# Swapping side chains on a minibinder against a DUF433 protein

The surface this binder covered was mostly helical, with a patch of strand and several loops around its edges, and it mixed greasy side chains with charges of both signs. It belonged to a DUF433 domain-containing protein from the PVC group, and the sequence used may be just one domain of that protein.

Target sequence: MKTKTPTPTPHIWLDETGRAWIDDTNIKVIEVVLDKMRPERWTADQIYEAHDHYLSLAQIYAAFAYYYDHQAEFDEEIERQDRMVEEMRAQSLNSPGRQKLRAMGLIP

The starting design was a helical minibinder of 73 residues: MKKIFKELRNELSDEEKELADEYAKKYGIASVIFVLVKAEDLGISPEGILNEETVKKVHDNFSGRALEKYLLN

Backbone model:
Amino acid sequence: MKTKTPTPTPHIWLDETGRAWIDDTNIKVIEVVLDKMRPERWTADQIYEAHDHYLSLAQIYAAFAYYYDHQAEFDEEIERQDRMVEEMRAQSLNSPGRQKLRAMGLIP
Amino acid sequence: MKKIFKELRNELSDEEKELADEYAKKYGIASVIFVLVKAEDLGISPEGILNEETVKKVHDNFSGRALEKYLLN
């Protein structure tokens, strides 16, 4: 990916499709949002540890700030991905790849 | 996910293992697993699909959570 544009939120950049990324990392804002929304309700410190300090706390808090400024948009995208995955799973329940993973004892 | 990656990696050639490790570091193990599973679905060897462009597209278009739900749930 070549061109990202800045946002008013420090550390947060948009690619040409409107996806939000953290600086020059390969980490999308949505990944940090999903870490926060885990059933365990991870804090910024826990996310920092989970990424082995690859992201700074400033970057993590910037991702949180960006999320809350665009919350409905992110929530809709998360739901859209959940629906898409359910459809893809339904169409691939006995695909060769899944059969292989089951034969190896790696998935149910 | 780590177990799935390890077991699928074990079946790769030495050159493919190096690529899988590089892409897992850059784009996450879930993206690499997805590409390797897709190779099985298409009936092709990993050489035809395990490349940076393909793994990056998966990483760009799917969250890690979405990929895990696809693979595990």

All structures and outcomes here were computed by a structure prediction model, so real binding may differ. In each round, a script made one or two swaps in the best design so far, the incumbent, and the result was compared with that incumbent. Swaps always refer to binder residues.

## Round 1: Y70I

Y70I, in the binder's fifth helix, decreased predicted affinity. Tyr70 had rested against the target's Val85, Met88 and Arg89 and hydrogen-bonded to Ser92. Isoleucine kept the first two partners and a backbone hydrogen bond to target Arg98, but reached neither Arg89 nor Ser92. Nearby contacts shifted too, and binder Arg65 lost its salt bridge to target Asp82. The site probably suited a long ring with a polar tip.

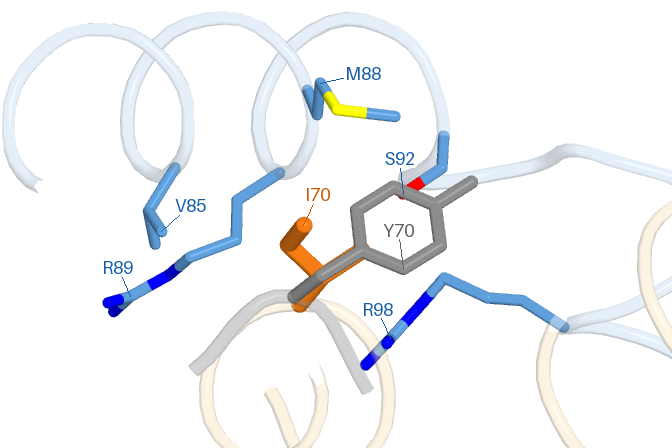
Y70I, with the old side chain in gray, the new one in orange, and target Val85, Met88, Arg89, Ser92 and Arg98 in blue. Only one of the repeated predictions is pictured each time, with dashes for its possible hydrogen bonds; the text follows the consensus of the predictions, so the two can differ.

## Round 2: K56W and L72N

With K56W and L72N together, predicted affinity stayed about level. Neither lysine nor tryptophan at position 56, in the fourth helix, held a steady target contact, and position 72 only grazed the target's tail before and after. Binder Asp60 traded its packing on target Trp21 for a salt bridge with Arg19, while drawing near the like-charged Asp15. The incumbent stayed.

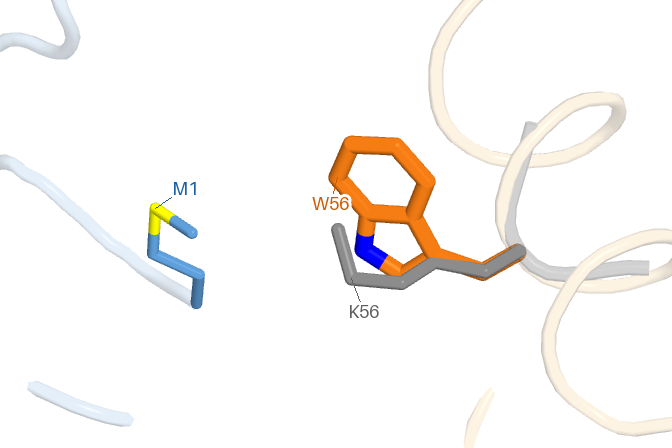
K56W beside target Met1.

## Round 3: F62Y and A66K

Predicted affinity decreased with F62Y and A66K. Phe62, in the loop before the fifth helix, had lain against the target's Met84 and Met88. Tyrosine let go of Met88 and gained a backbone hydrogen bond to target Lys28.

Ala66 had touched only target Gln81, whereas lysine also reached Leu34 and paired with Asp82. Binder Arg65 switched from target Asp82 to Asp35, ending up near the positive Arg38. Either swap could have caused the decrease.

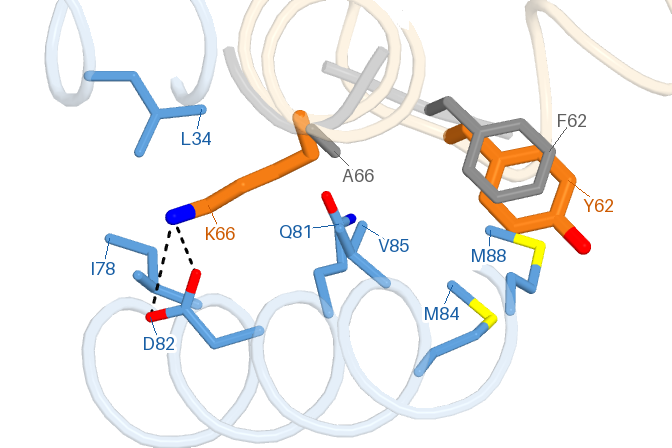
F62Y and A66K among target Leu34, Gln81, Asp82, Met84 and Met88.

## Round 4: F62Y and R65A

Pairing F62Y with R65A also decreased predicted affinity. This time Tyr62 kept both target methionines and again bonded to Lys28 through the backbone. Arg65 had packed against target Leu34 and formed a salt bridge with Asp82, but alanine had no charge and scarcely reached Leu34. That was the more visible loss, although F62Y was never tried alone and could have contributed.

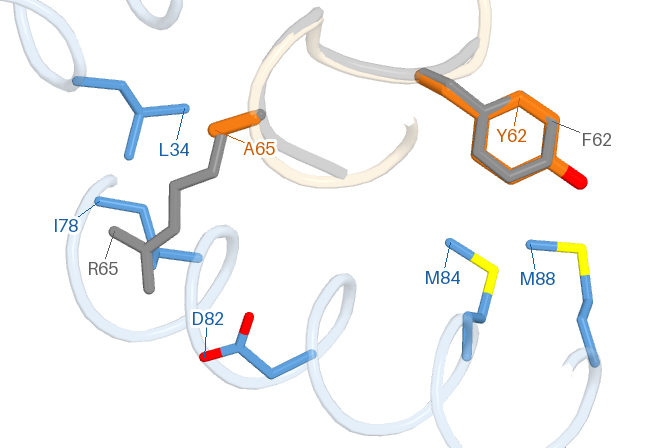
F62Y and R65A with target Leu34, Asp82, Met84 and Met88.

## Round 5: I4L and D60P

The combination of I4L and D60P brought a decrease in predicted affinity. In the first helix, Leu4 kept isoleucine's contact with target Leu106 and added Leu101. Pro60 preserved aspartate's backbone hydrogen bond to target Arg19 and its packing on Trp21, so the local contacts did not explain the result. Proline may have strained the fourth helix, and binder Arg65 again lost target Asp82.

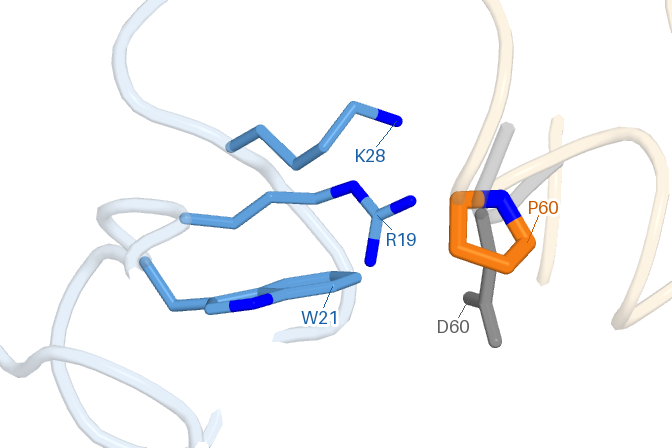
D60P next to target Arg19, Trp21 and Lys28.

## Round 6: Y70E

Y70E caused a large decrease in predicted affinity. The model could no longer place the binder reliably, so there were no new contacts to read. Glutamate removed the ring that had covered target Val85, Met88 and Arg89, and putting a charge against that largely nonpolar patch was probably costly. This fitted the milder decrease with isoleucine, which had at least been hydrophobic.

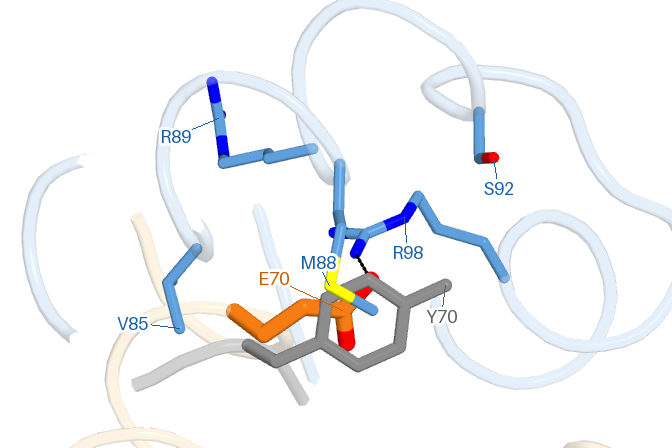
Y70E with target Val85, Met88, Arg89, Ser92 and Arg98.

## Round 7: S63Q and K69H

Predicted affinity decreased sharply when S63Q was combined with K69H, and the binding arrangement became uncertain. Ser63, in the loop, had hydrogen-bonded to target Gln81 through both backbone and side chain. Lys69, in the fifth helix, had formed a salt bridge with target Asp82. Glutamine may have been too long for serine's place, and a mostly neutral histidine would be a poor partner for aspartate. Their effects could not be separated.

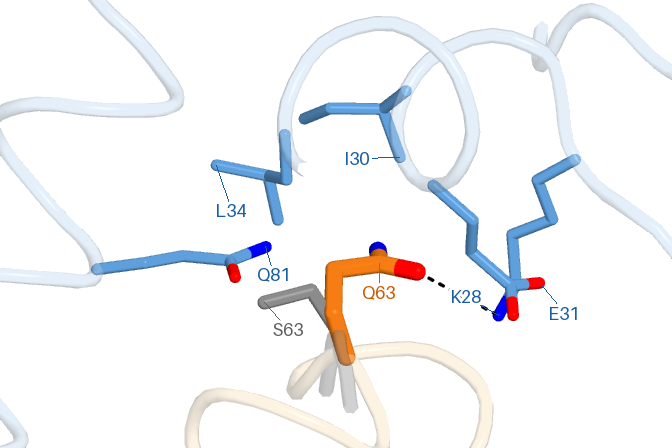
S63Q near target Lys28, Glu31, Leu34 and Gln81.

## Round 8: K56Y and A66L

K56Y plus A66L decreased predicted affinity. Both new side chains gained something: Tyr56 hydrogen-bonded to target Lys2, and Leu66 added target Leu34 to alanine's contact with Gln81. However, binder Arg65 lost target Asp82 and came near Arg38, while binder Phe34 came off target Met88. Binder Asp60 also exchanged target Trp21 for a salt bridge with Arg19. The disturbances elsewhere may have outweighed the local gains.

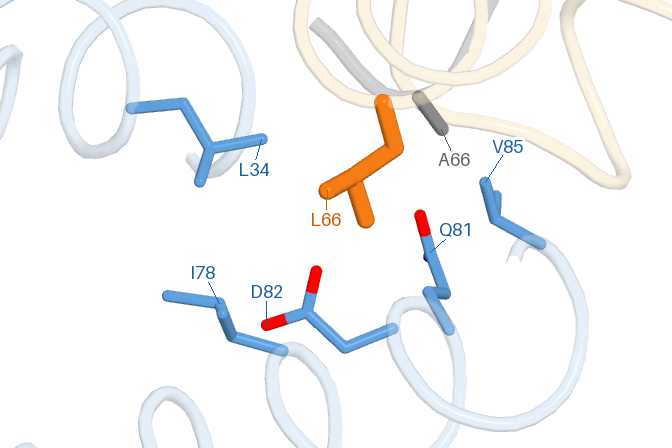
A66L among target Leu34, Ile78, Gln81, Asp82 and Val85.

## Round 9: D60E

On its own, D60E left predicted affinity essentially unchanged. Glutamate kept the backbone hydrogen bond to target Arg19 and the packing on Trp21, and its longer arm added a salt bridge with Arg19. An ion pair can yield little when both partners must give up water to form it, which may have applied here. The swap was not kept.

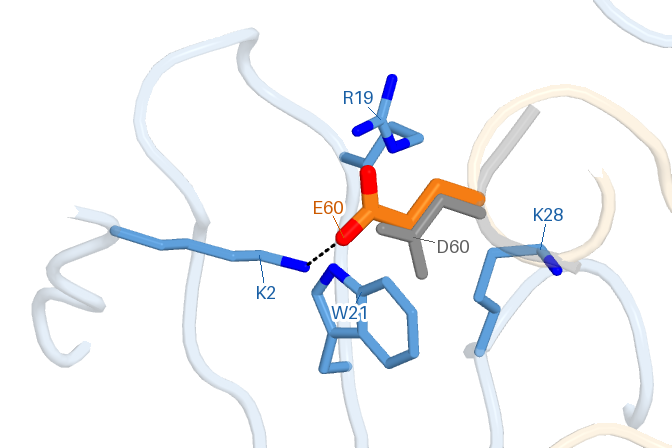
D60E with target Lys2, Arg19, Trp21 and Lys28.

## Round 10: A66I

A decrease in predicted affinity followed A66I. Isoleucine kept the contact with target Gln81 and added Val85, but binder Arg65 once more left target Asp82 and approached Arg38. Lysine, leucine and isoleucine at position 66 had all coincided with the loss of that bridge. With this swap made alone, the likeliest reading was that bulk at 66 displaced the neighboring arginine.

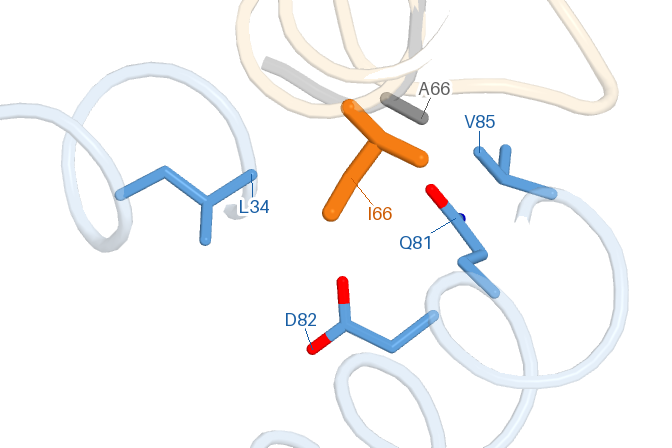
A66I beside target Leu34, Gln81, Asp82 and Val85.

## Round 11: K56E

K56E increased predicted affinity, and this design became the incumbent. Lys56 had made no lasting contact, whereas glutamate formed a salt bridge with target Lys2. Reversing the charge probably helped by putting an acid beside the target's basic N-terminal segment. Tryptophan and tyrosine had also removed the positive charge, in paired swaps that brought no gain, but neither could form that ion pair.

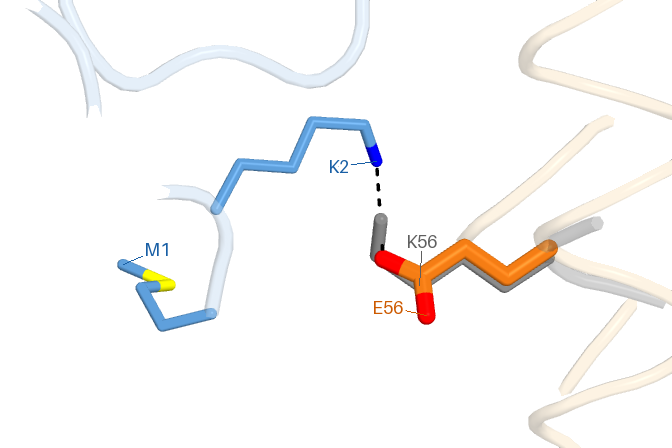
K56E alongside target Met1 and Lys2.

## Round 12: E40H and N73Q

Made on the new incumbent, E40H and N73Q decreased predicted affinity. Glu40, in the third helix, had packed against target Gly97 and Lys100 and formed a salt bridge with the lysine. Histidine retained only the packing on Lys100. At the binder's C-terminus, Gln73 just brushed target Arg89, where asparagine had made a backbone hydrogen bond. Binder Val37 picked up target Leu101, but the variant was set aside.

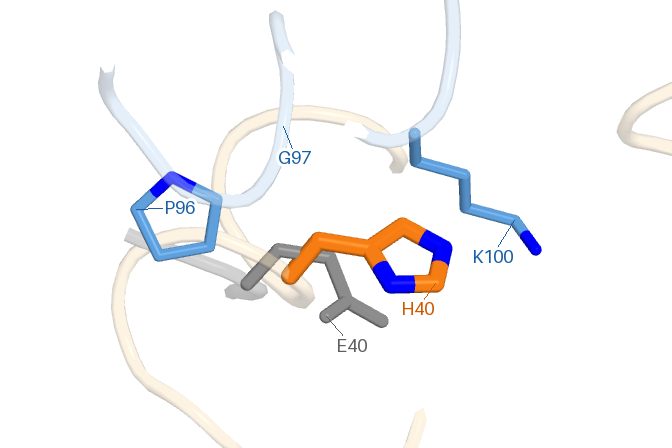
E40H near target Pro96, Gly97 and Lys100.

## Round 13: N73Q

N73Q alone made little difference to predicted affinity, and the incumbent stayed. Glutamine preserved the backbone hydrogen bond to target Arg89, a kind of contact that need not depend on side-chain length. This pointed to E40H as the main cause of the previous decrease, probably through the lost charge pairing with target Lys100.

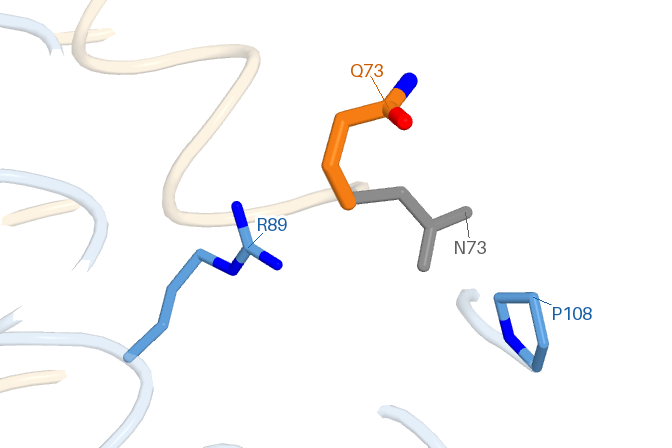
N73Q with target Arg89 and Pro108.

## Round 14: D60E and L71V

Together, D60E and L71V decreased predicted affinity. In this incumbent, Asp60 formed salt bridges with target Lys2 and Arg19, and glutamate kept them, though it no longer packed on Lys2. Val71, in the fifth helix, kept leucine's backbone hydrogen bond to target Arg98.

Elsewhere, binder Glu56 lost target Lys2 and binder Phe34 lost target Met88. D60E had been neutral before Glu56 arrived, so either the valine or competition between the glutamates could have been responsible.

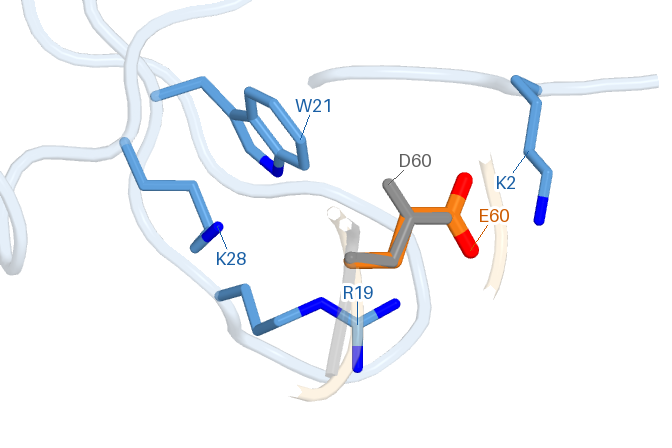
D60E among target Lys2, Arg19, Trp21 and Lys28.

## Round 15: G48A and G64D

Predicted affinity increased with G48A and G64D, and both were carried forward. Position 48, in a loop, had no steady target contact in either form. Asp64, at the start of the fifth helix, kept glycine's backbone hydrogen bond to target Glu31 and added packing against it, despite their like charges. The contacts did not readily explain the gain. Replacing flexible glycines may have steadied the binder, but neither swap was tested alone.

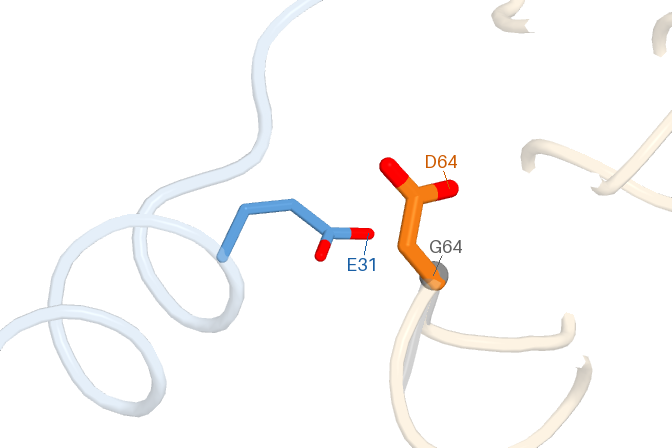
G64D next to target Glu31.

## Round 16: D64K and L71F

D64K with L71F increased predicted affinity again, giving a new incumbent. Lys64 kept the backbone hydrogen bond to target Glu31 and gave up the packing. It removed the like-charge pairing without forming a salt bridge. Phe71 lay against target Leu101, replacing leucine's backbone bond to Arg98 with a hydrophobic contact. Meanwhile, binder Asp60 packed on target Lys2, and binder Tyr70 slipped off target Val85. Charge relief and the new ring contact were both plausible contributors.

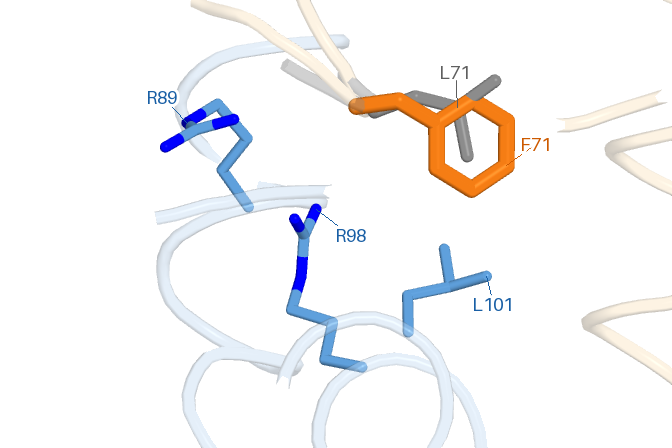
L71F with target Arg89, Arg98 and Leu101.

## The best design

The round 16 design was the best overall, carrying G48A, K56E, G64K and L71F relative to the start. It showed a large increase in predicted affinity over the starting design, and its interface was modelled with confidence.

Final sequence: MKKIFKELRNELSDEEKELADEYAKKYGIASVIFVLVKAEDLGISPEAILNEETVEKVHDNFSKRALEKYFLN

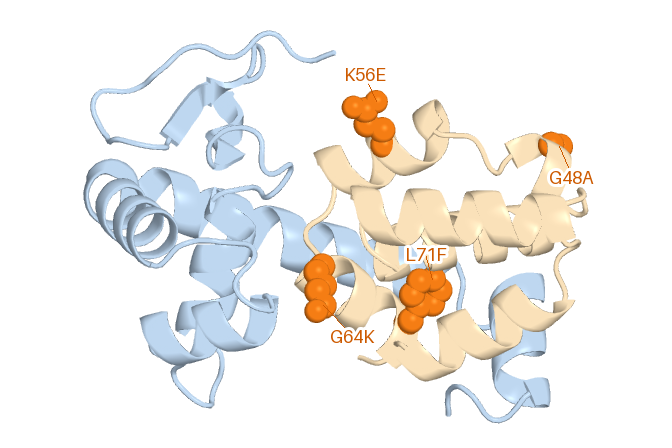
The whole final complex, with the target in pale blue, the binder in pale orange and the changed side chains as orange spheres.

## What this target wanted from a binder

The predictions favored aromatic side chains over the target's hydrophobic helical surface. Binder Tyr70 had the strongest support, covering target Met88 and Arg89 while hydrogen-bonding to Ser92. Binder Phe62 and Phe34 also met the target's methionines, and binder Phe71 joined Leu8 on target Leu101.

Around that patch, the model favored complementary charges: binder acids at 56 and 60 facing target Lys2, acids at 11 and 40 facing target Lys100, and binder Arg65 and Lys69 facing target Asp82. Small side chains appeared to suit positions 63 and 66, next to target Gln81. Evidence for Ser63, Lys69, Ala48 and Lys64 came only from paired swaps, and several other contacts were never varied.

The predictions argued against removing the ring at 70, especially for an acid, enlarging Ala66, or giving up the acid at 40. They did not reward extra contacts as such, since several swaps gained a new neighbor while an established salt bridge came apart.